The target is a DUF6894 domain-containing protein from Sphingomonadales.

Target sequence: MARYNIELRTESRVSETLQVEKADLTELRIEVARFVGDLLKDHANQIWIDEDWRVDVTDQTGLILYVMQITATNSAATAPLRR

Starting nanobody, numbered sequentially along its chain: QVQLQESGGGLVQAGGSLRLSCAASGSTSSIIERDWDRQAPGKQRELVATIRKSGSINYADSVKGRFTISRDNAKNTVYLQMNSLKPEDTAVYYCNASVRYGDDGRLTYWGQGTQVTVSS

Predicted structure:
Amino acid sequence: MARYNIELRTESRVSETLQVEKADLTELRIEVARFVGDLLKDHANQIWIDEDWRVDVTDQTGLILYVMQITATNSAATAPLRR
Amino acid sequence: QVQLQESGGGLVQAGGSLRLSCAASGSTSSIIERDWDRQAPGKQRELVATIRKSGSINYADSVKGRFTISRDNAKNTVYLQMNSLKPEDTAVYYCNASVRYGDDGRLTYWGQGTQVTVSS
């Protein structure tokens, strides 16, 4: 079992961190994906305002193991409507 | 979901006092721990004080005897009373609140931070 940190970063500085203990990296990646699903559900409009979310996964030493980036952007048809 | 709002930061002379407040809203009954952390320029964020749901309290050695964490459960607010302030206490102070997440996870929500500046 090792401890990992999962941190959401946004331009608006929405700050949530998840600390988990996992036995292997496959279980860790599944938890990361589930957490991101919860973030999108709980902040459903915010991704359209921020347009870009970055999720960093680090070990206990602060080494970044995985990065997940989620992007939502308007096409030319709707670009003046965002904000 | 938990939202946090810090207040009470500012500029103060060495030896002075400040009281920080952190109001929580949203799903506050699930909170198991409230913390104050700080981050000075060029330094890592460090834990300053903890109050757990049980009432258990811990402090960093650098602030013991000078800082006091307390709470008002009716207002969902925690406080950090900072006395005998030193220039070394200058930092952005963050409150946070933690909940259990799944079987083995701990989810922490962070406030935006409030600046404390201690001049000599």
């Amino acid at each position: 079992m090792a401890r990992y940190n999962i941190e959401l970063r946004t331009e608006s500085r929405v700050s949530e961190t998840l600390q988990v203990e996992k036995a292997d990296l496959t279980e860790l990646r599944i938890e990361v994906a589930r957490f991101v699903g919860d973030l999108l559900k709980d902040h459903a409009n915010q991704i359209w305002i921020d347009e870009d979310w970055r999720v960093d996964v680090t070990d206990q030493t602060g080494l970044i193991l995985y990065v997940m980036q989620i992007t939502a952007t308007n096409s030319a048809a709707t670009a003046p409507l965002r904000r | 979901q938990v939202q946090l709002q810090e207040s009470g930061g500012g500029l103060v002379q060495a030896g002075g006092s400040l009281r920080l407040s952190c109001a929580a809203s949203g799903s506050t009954s699930s909170i198991i721990e409230r913390d104050w952390d700080r981050q000075a320029p060029g330094k890592q964020r460090e834990l300053v004080a903890t109050i757990r749901k049980s009432g258990s309290i811990n402090y960093a050695d650098s602030v013991k005897g000078r800082f006091t964490i307390s709470r008002d459960n009716a207002k969902n607010t925690v406080y950090l009373q900072m006395n005998s302030l030193k220039p070394e206490d200058t930092a952005v102070y963050y409150c946070n609140a933690s909940v259990r997440y799944g079987d083995d996870g701990r989810l922490t929500y962070w406030g935006q931070g409030t600046q404390v500046t201690v001049s000599s």

All structures and binding effects described here are computational predictions, not experimental measurements.

The first mutant of the binder has serine in place of Tyr101, tyrosine in place of Asp104 and glutamine in place of Leu107, all in CDR3. Its predicted binding strength is far lower than that of the template, meaning the best design so far, here the starting nanobody. In the template, Tyr101 and Leu107 rest against target Leu18 and Phe35, Tyr101 hydrogen-bonds to target Asp38, and Asp104 forms a salt bridge with target Lys22. The mutant cannot be placed reliably, plausibly because serine and glutamine cover the nonpolar patch poorly.

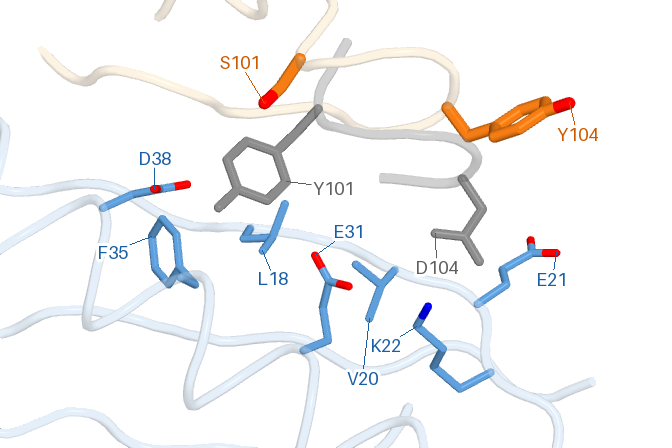
Tyrosine in place of Asp104 and serine in place of Tyr101, with old side chains gray, new ones orange, and target residues including Leu18, Lys22, Phe35 and Asp38 blue. The close-ups each come from a single predicted structure, whose polar contacts are dashed; the text counts only contacts that most of the models share.

Once serine is put in place of Gly105, valine in place of Leu107 and arginine in place of Thr108, the modelled interaction is severely undermined. Binder Gly105 only grazes target Leu18 to Val20, while Thr108 pairs backbone to backbone with target Thr17. No dependable structure emerges. The substitutions may disturb the fit of CDR3 along this target strand, but their effects cannot be separated.

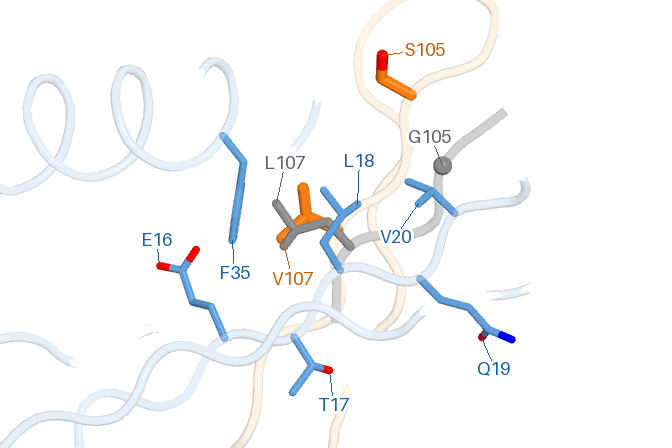
Valine in place of Leu107 and serine in place of Gly105, with target Glu16 to Val20 and Phe35.

Versus the template, a mutant with serine in place of Asp104, valine in place of Gly105 and glutamine in place of Arg106 is predicted to bind far worse. Its position on the target is uncertain. Binder Arg106 bonds to target Gln19 through its backbone, which glutamine could also do, so the lost charge opposite target Lys22 or the branched side chain at 105 is a likelier cause.

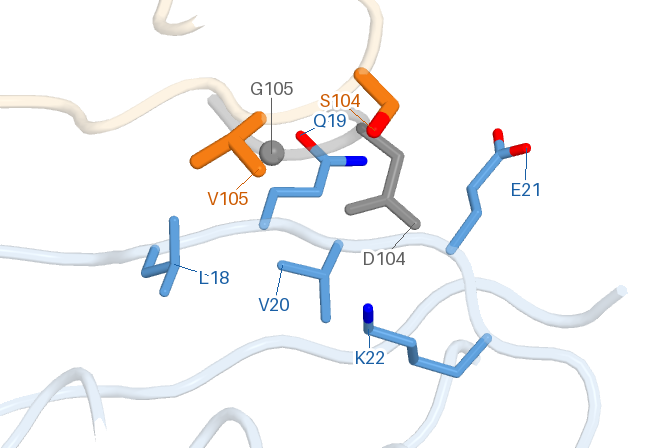
Valine in place of Gly105 and serine in place of Asp104, with target Leu18 to Lys22.

Serine in place of Arg106, valine in place of Leu107 and asparagine in place of Tyr109 together greatly weaken computed binding. In the template these residues meet target Gln19, the Leu18 and Phe35 patch, and Glu16, respectively. Each replacement is smaller and may bury less surface, though no trustworthy model is available to show it.

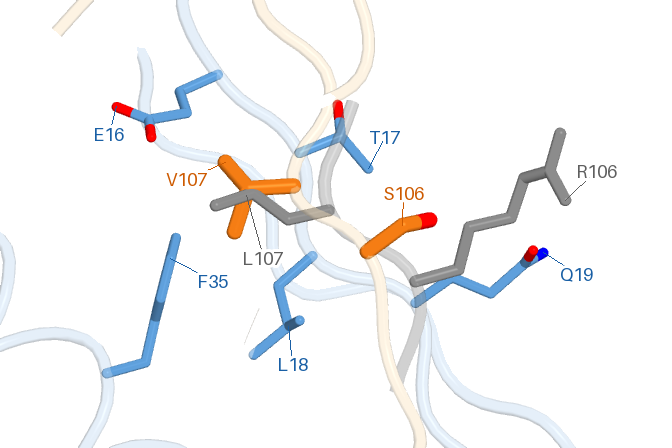
Valine in place of Leu107 and serine in place of Arg106, with target Leu18, Gln19 and Phe35.

The modelled complex suggests that arginine in place of Gly102 tightens binding. The glycine has no lasting contact, whereas the arginine forms salt bridges with Glu31 and Asp38 of the target helix. These carboxylates lie about two turns apart on one face, an arrangement suited to a long, positively charged side chain. This mutant becomes the template.

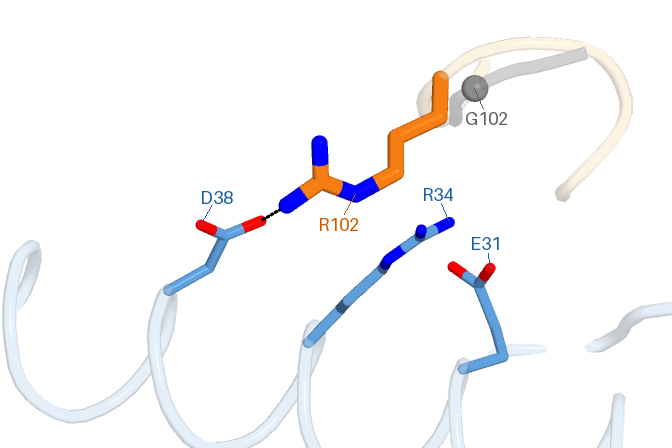
Arginine in place of Gly102, with target Glu31, Arg34 and Asp38.

With aspartate in place of Ser54, lysine in place of Arg106 and arginine in place of Leu107, predicted binding strength is higher than for the template. Binder position 54, in CDR2, has no steady partner before or after, and Lys106 keeps the backbone bond to target Gln19. Arg107 gives up leucine's packing against target Leu18 but still lies on Phe35, and it adds salt bridges to target Glu16 and Asp42. Binder Trp110 also gains contact with Glu16. Arginine's hydrocarbon stem and charged tip appear to suit a nonpolar patch bordered by acids, although that substitution is not tested alone. All three are carried forward.

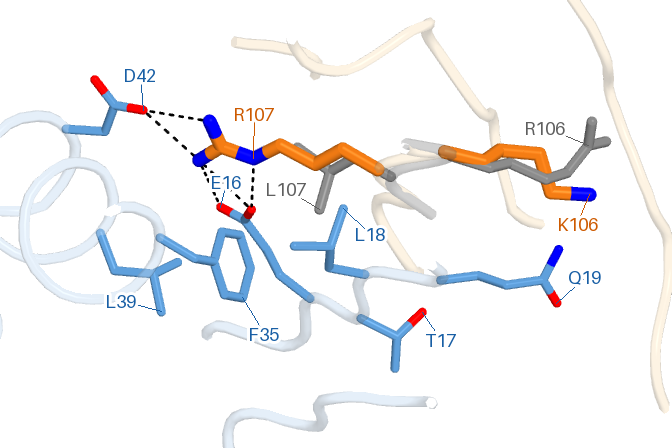
Arginine in place of Leu107 and lysine in place of Arg106, with target Glu16, Gln19, Phe35 and Asp42.

Once phenylalanine is put in place of both Arg102 and Asp104, and asparagine in place of Gly105, the computed interaction is badly undermined. Binder residues 104 and 105 only skim the target strand in this template, but Arg102 bridges target Glu31 and Asp38 and leans on Arg34. Phenylalanine cannot form those ion pairs, which may partly explain why no clear binding mode is found.

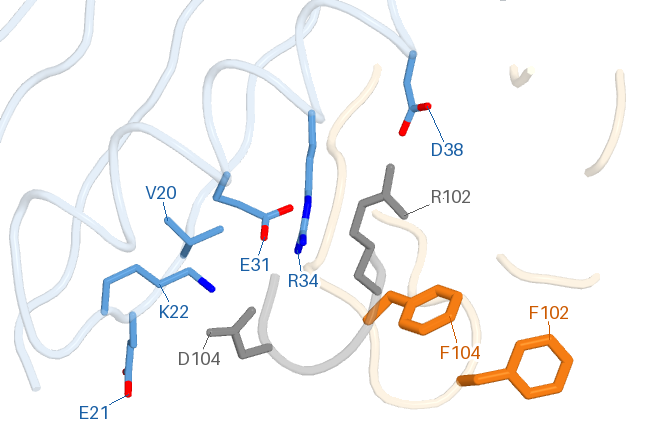
Phenylalanine in place of both Arg102 and Asp104, with target Lys22, Glu31, Arg34 and Asp38.

Versus the template, a mutant with methionine in place of Tyr101, phenylalanine in place of Asp104 and glutamate in place of Tyr109 is expected to bind far worse. Its geometry is unresolved, so the reasons are inferred. Methionine lacks the ring that Tyr101 presents to target Leu18, Phe35 and Asp38, and glutamate brings a like charge to where Tyr109 rests on target Glu16.

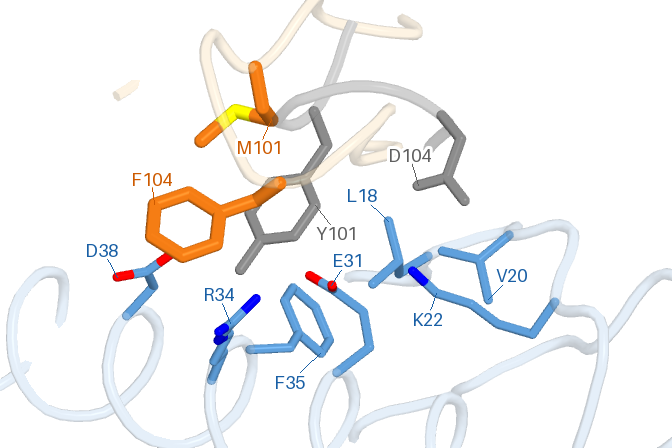
Phenylalanine in place of Asp104 and methionine in place of Tyr101, with target Leu18, Lys22, Phe35 and Asp38.

Lysine in place of Arg52, arginine in place of Lys106 and leucine in place of Arg107 weaken predicted binding. Binder position 52 has no stable contact either way, and the backbone bond from 106 persists. Leu107 again covers target Leu18 and Phe35, but the salt bridges to Glu16 and Asp42 vanish, and binder Trp110 loses its packing against target Thr17. Since binder Asp54 is retained, the earlier gain probably arises in CDR3.

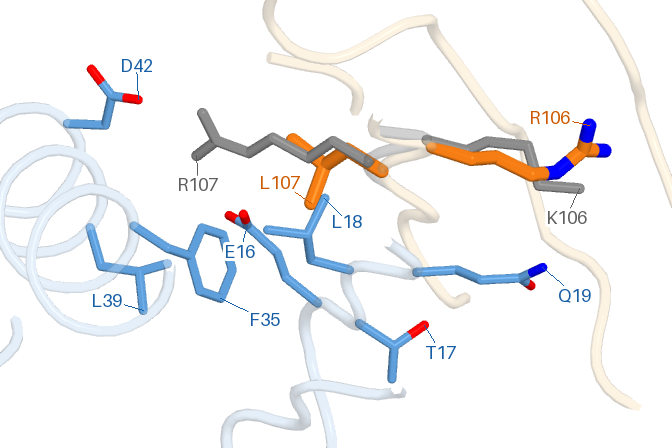
Leucine in place of Arg107 and arginine in place of Lys106, with target Glu16, Leu18, Phe35 and Asp42.

Modelling suggests that serine in place of Gly105, on its own, greatly loosens binding. The glycine merely brushes target Leu18, Gln19 and Val20, and the mutant has no well-defined placement. Such faint contacts do not explain the loss; the loop, with its present sequence, may depend on glycine's conformational freedom.

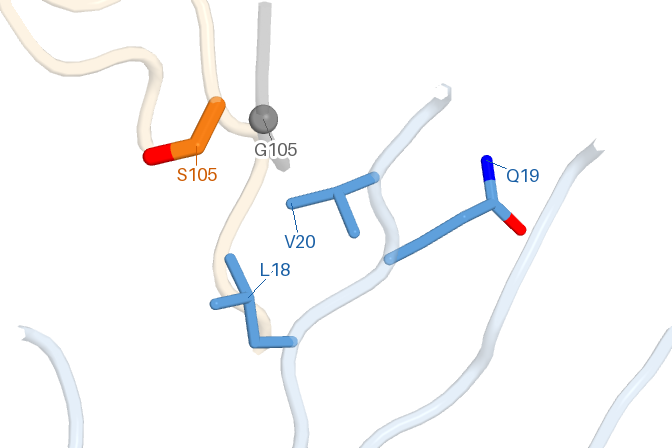
Serine in place of Gly105, with target Leu18, Gln19 and Val20.

Computed binding strength with serine in place of Tyr101 alone is far lower than for the template. The tyrosine spans target Leu18, Phe35 and Asp38 and hydrogen-bonds to the aspartate, while the mutant yields no convincing complex. Serine keeps a hydroxyl but is presumably too short to fill this space.

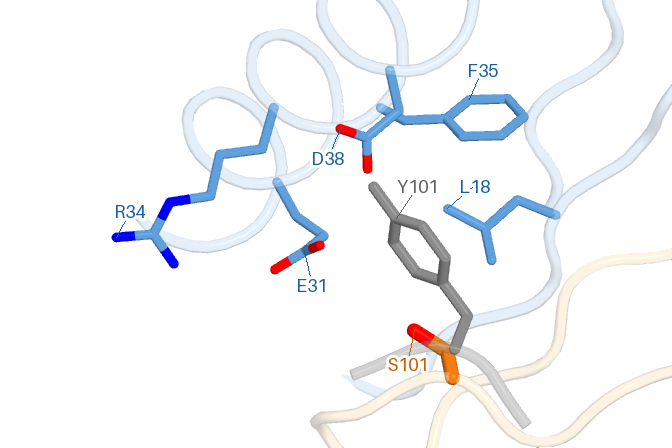
Serine in place of Tyr101, with target Leu18, Phe35 and Asp38.

Once lysine is put in place of Arg52, the predicted interaction is preserved at about the same level, and the template is kept. Neither side chain at this CDR2 position engages the target steadily. The earlier loss that included this substitution therefore points to binder positions 106 and 107.

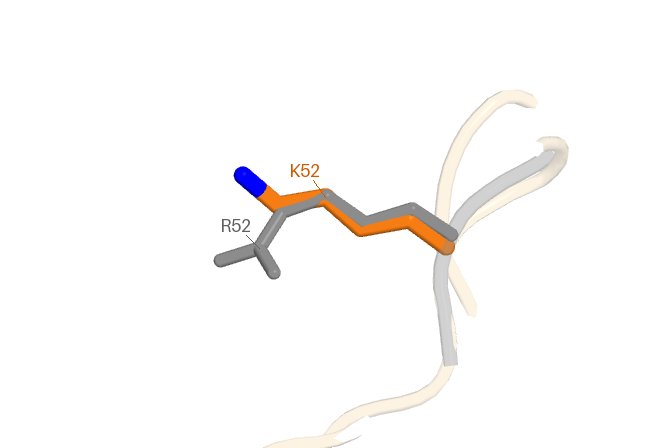
Lysine in place of Arg52, with no target residue near enough to be drawn.

Versus the template, a mutant with serine in place of Arg102, asparagine in place of Asp104 and aspartate in place of Arg107 is predicted to bind far worse. It settles into no reliable orientation. Removing both arginines takes away the salt bridges to target Glu31, Asp38, Glu16 and Asp42, and the aspartate at binder position 107 is probably repelled by the last two.

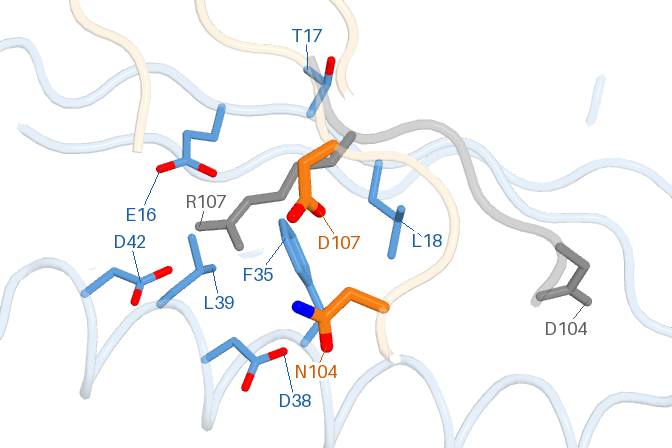
Aspartate in place of Arg107 and asparagine in place of Asp104, with target Glu16, Phe35, Asp38 and Asp42.

Proline in place of Arg100, phenylalanine in place of Tyr101 and serine in place of Gly105 together strengthen computed binding. Neither residue at 100 holds a steady contact. Phe101 stays against target Leu18 and Asp38, without tyrosine's hydrogen bond or its contact with Phe35, and Ser105 now nestles against target Leu18 and Val20. Binder Lys106 and Arg107 gain packing with target Gln19 and Leu18, respectively, although binder Asp103 comes near the like charge of target Glu31.

The serine that is so costly alone is thus accommodated in company. Proline restricts the backbone and may, perhaps with Phe101, reshape the loop so that serine fits, but no single substitution can be credited. All three enter the template.

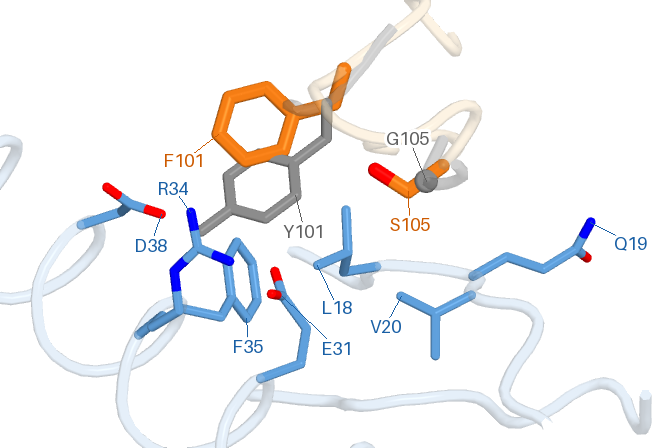
Phenylalanine in place of Tyr101 and serine in place of Gly105, with target Leu18, Val20, Phe35 and Asp38.

Modelling suggests that glutamate in place of Asp103, methionine in place of Ser105 and asparagine in place of Thr108 sharply loosen binding. In the template, binder Asp103 forms a salt bridge with target Arg34, Ser105 fits against target Leu18 and Val20, and the backbone of Thr108 bonds to target Thr17. The mutant gives no credible structure; methionine may be too bulky beside the strand, though either other substitution could contribute.

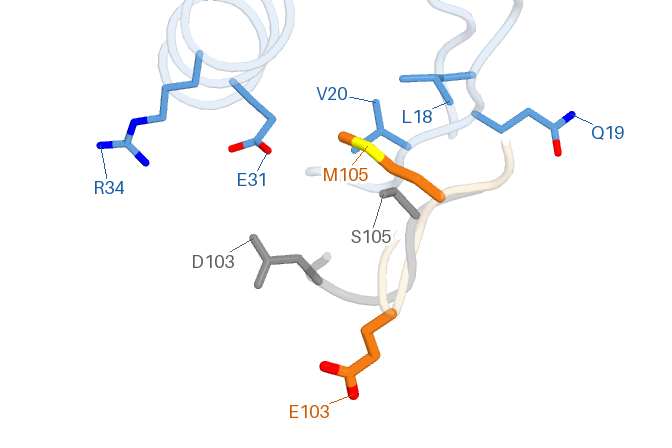
Methionine in place of Ser105 and glutamate in place of Asp103, with target Leu18, Val20, Glu31 and Arg34.

With threonine in place of Ser98, isoleucine in place of Val99 and isoleucine in place of Arg107, expected binding strength is far lower than for the template. Binder Ser98 and Val99 have no regular target partners, whereas Arg107 covers target Leu18 and Phe35 and pairs with Glu16 and Asp42. Losing its charge is a likely cause, but the mutant complex is too uncertain to confirm this.

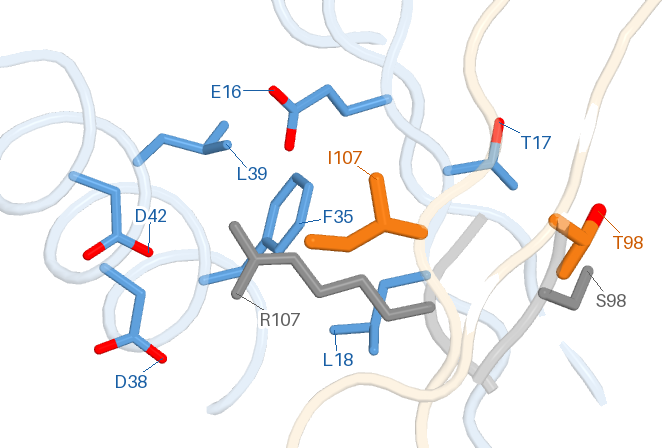
Isoleucine in place of Arg107 and threonine in place of Ser98, with target Glu16, Leu18, Phe35 and Asp42.

Once threonine is put in place of Ile57, glycine in place of Ser105 and leucine in place of Arg107, the predicted interaction is severely undermined. Binder Ile57, in CDR2, makes no sustained contact. The two returns to starting residues presumably forfeit serine's packing on target Leu18 and Val20 and arginine's salt bridges, and the mutant has no firm placement.

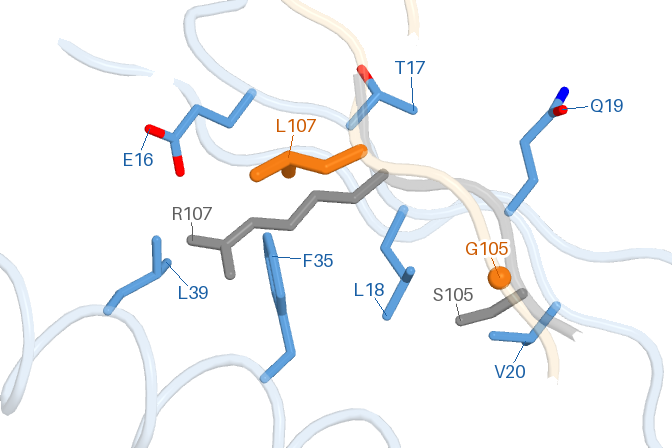
Leucine in place of Arg107 and glycine in place of Ser105, with target Glu16, Leu18, Val20 and Phe35.

The best design overall carries Asp54, Pro100, Phe101, Arg102, Ser105, Lys106 and Arg107. It is predicted to bind far better than the starting nanobody, and its interface is modelled with confidence.

Final sequence: QVQLQESGGGLVQAGGSLRLSCAASGSTSSIIERDWDRQAPGKQRELVATIRKDGSINYADSVKGRFTISRDNAKNTVYLQMNSLKPEDTAVYYCNASVPFRDDSKRTYWGQGTQVTVSS

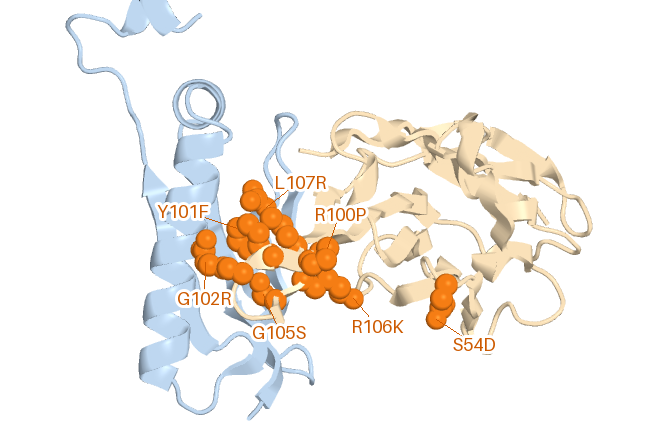
The whole final complex, with the target pale blue, the binder pale orange and the side chains that differ from the start as orange spheres.

The predictions favor a binder that pairs with the target's strand while reaching across to its helix. The backbones of binder residues 106, 108 and 110 bond to target Gln19, Thr17 and Ser15, and the rings of binder Tyr109 and Trp110 lie along the same strand. Arginine is favored at binder position 102, opposite target Glu31 and Asp38, and at 107, where it covers target Leu18 and Phe35 and reaches Glu16 and Asp42. Position 101 appears to need an aromatic ring against target Leu18, and 105 a very small residue: glycine, or serine when accompanied by Pro100 and Phe101.

The predictions disfavor serine at 101, and serine at 105 without those neighbors. Mutants with several substitutions also argue, less directly, against removing either arginine, enlarging 105 beyond serine, or placing an acid at 107 or 109, beside target Glu16.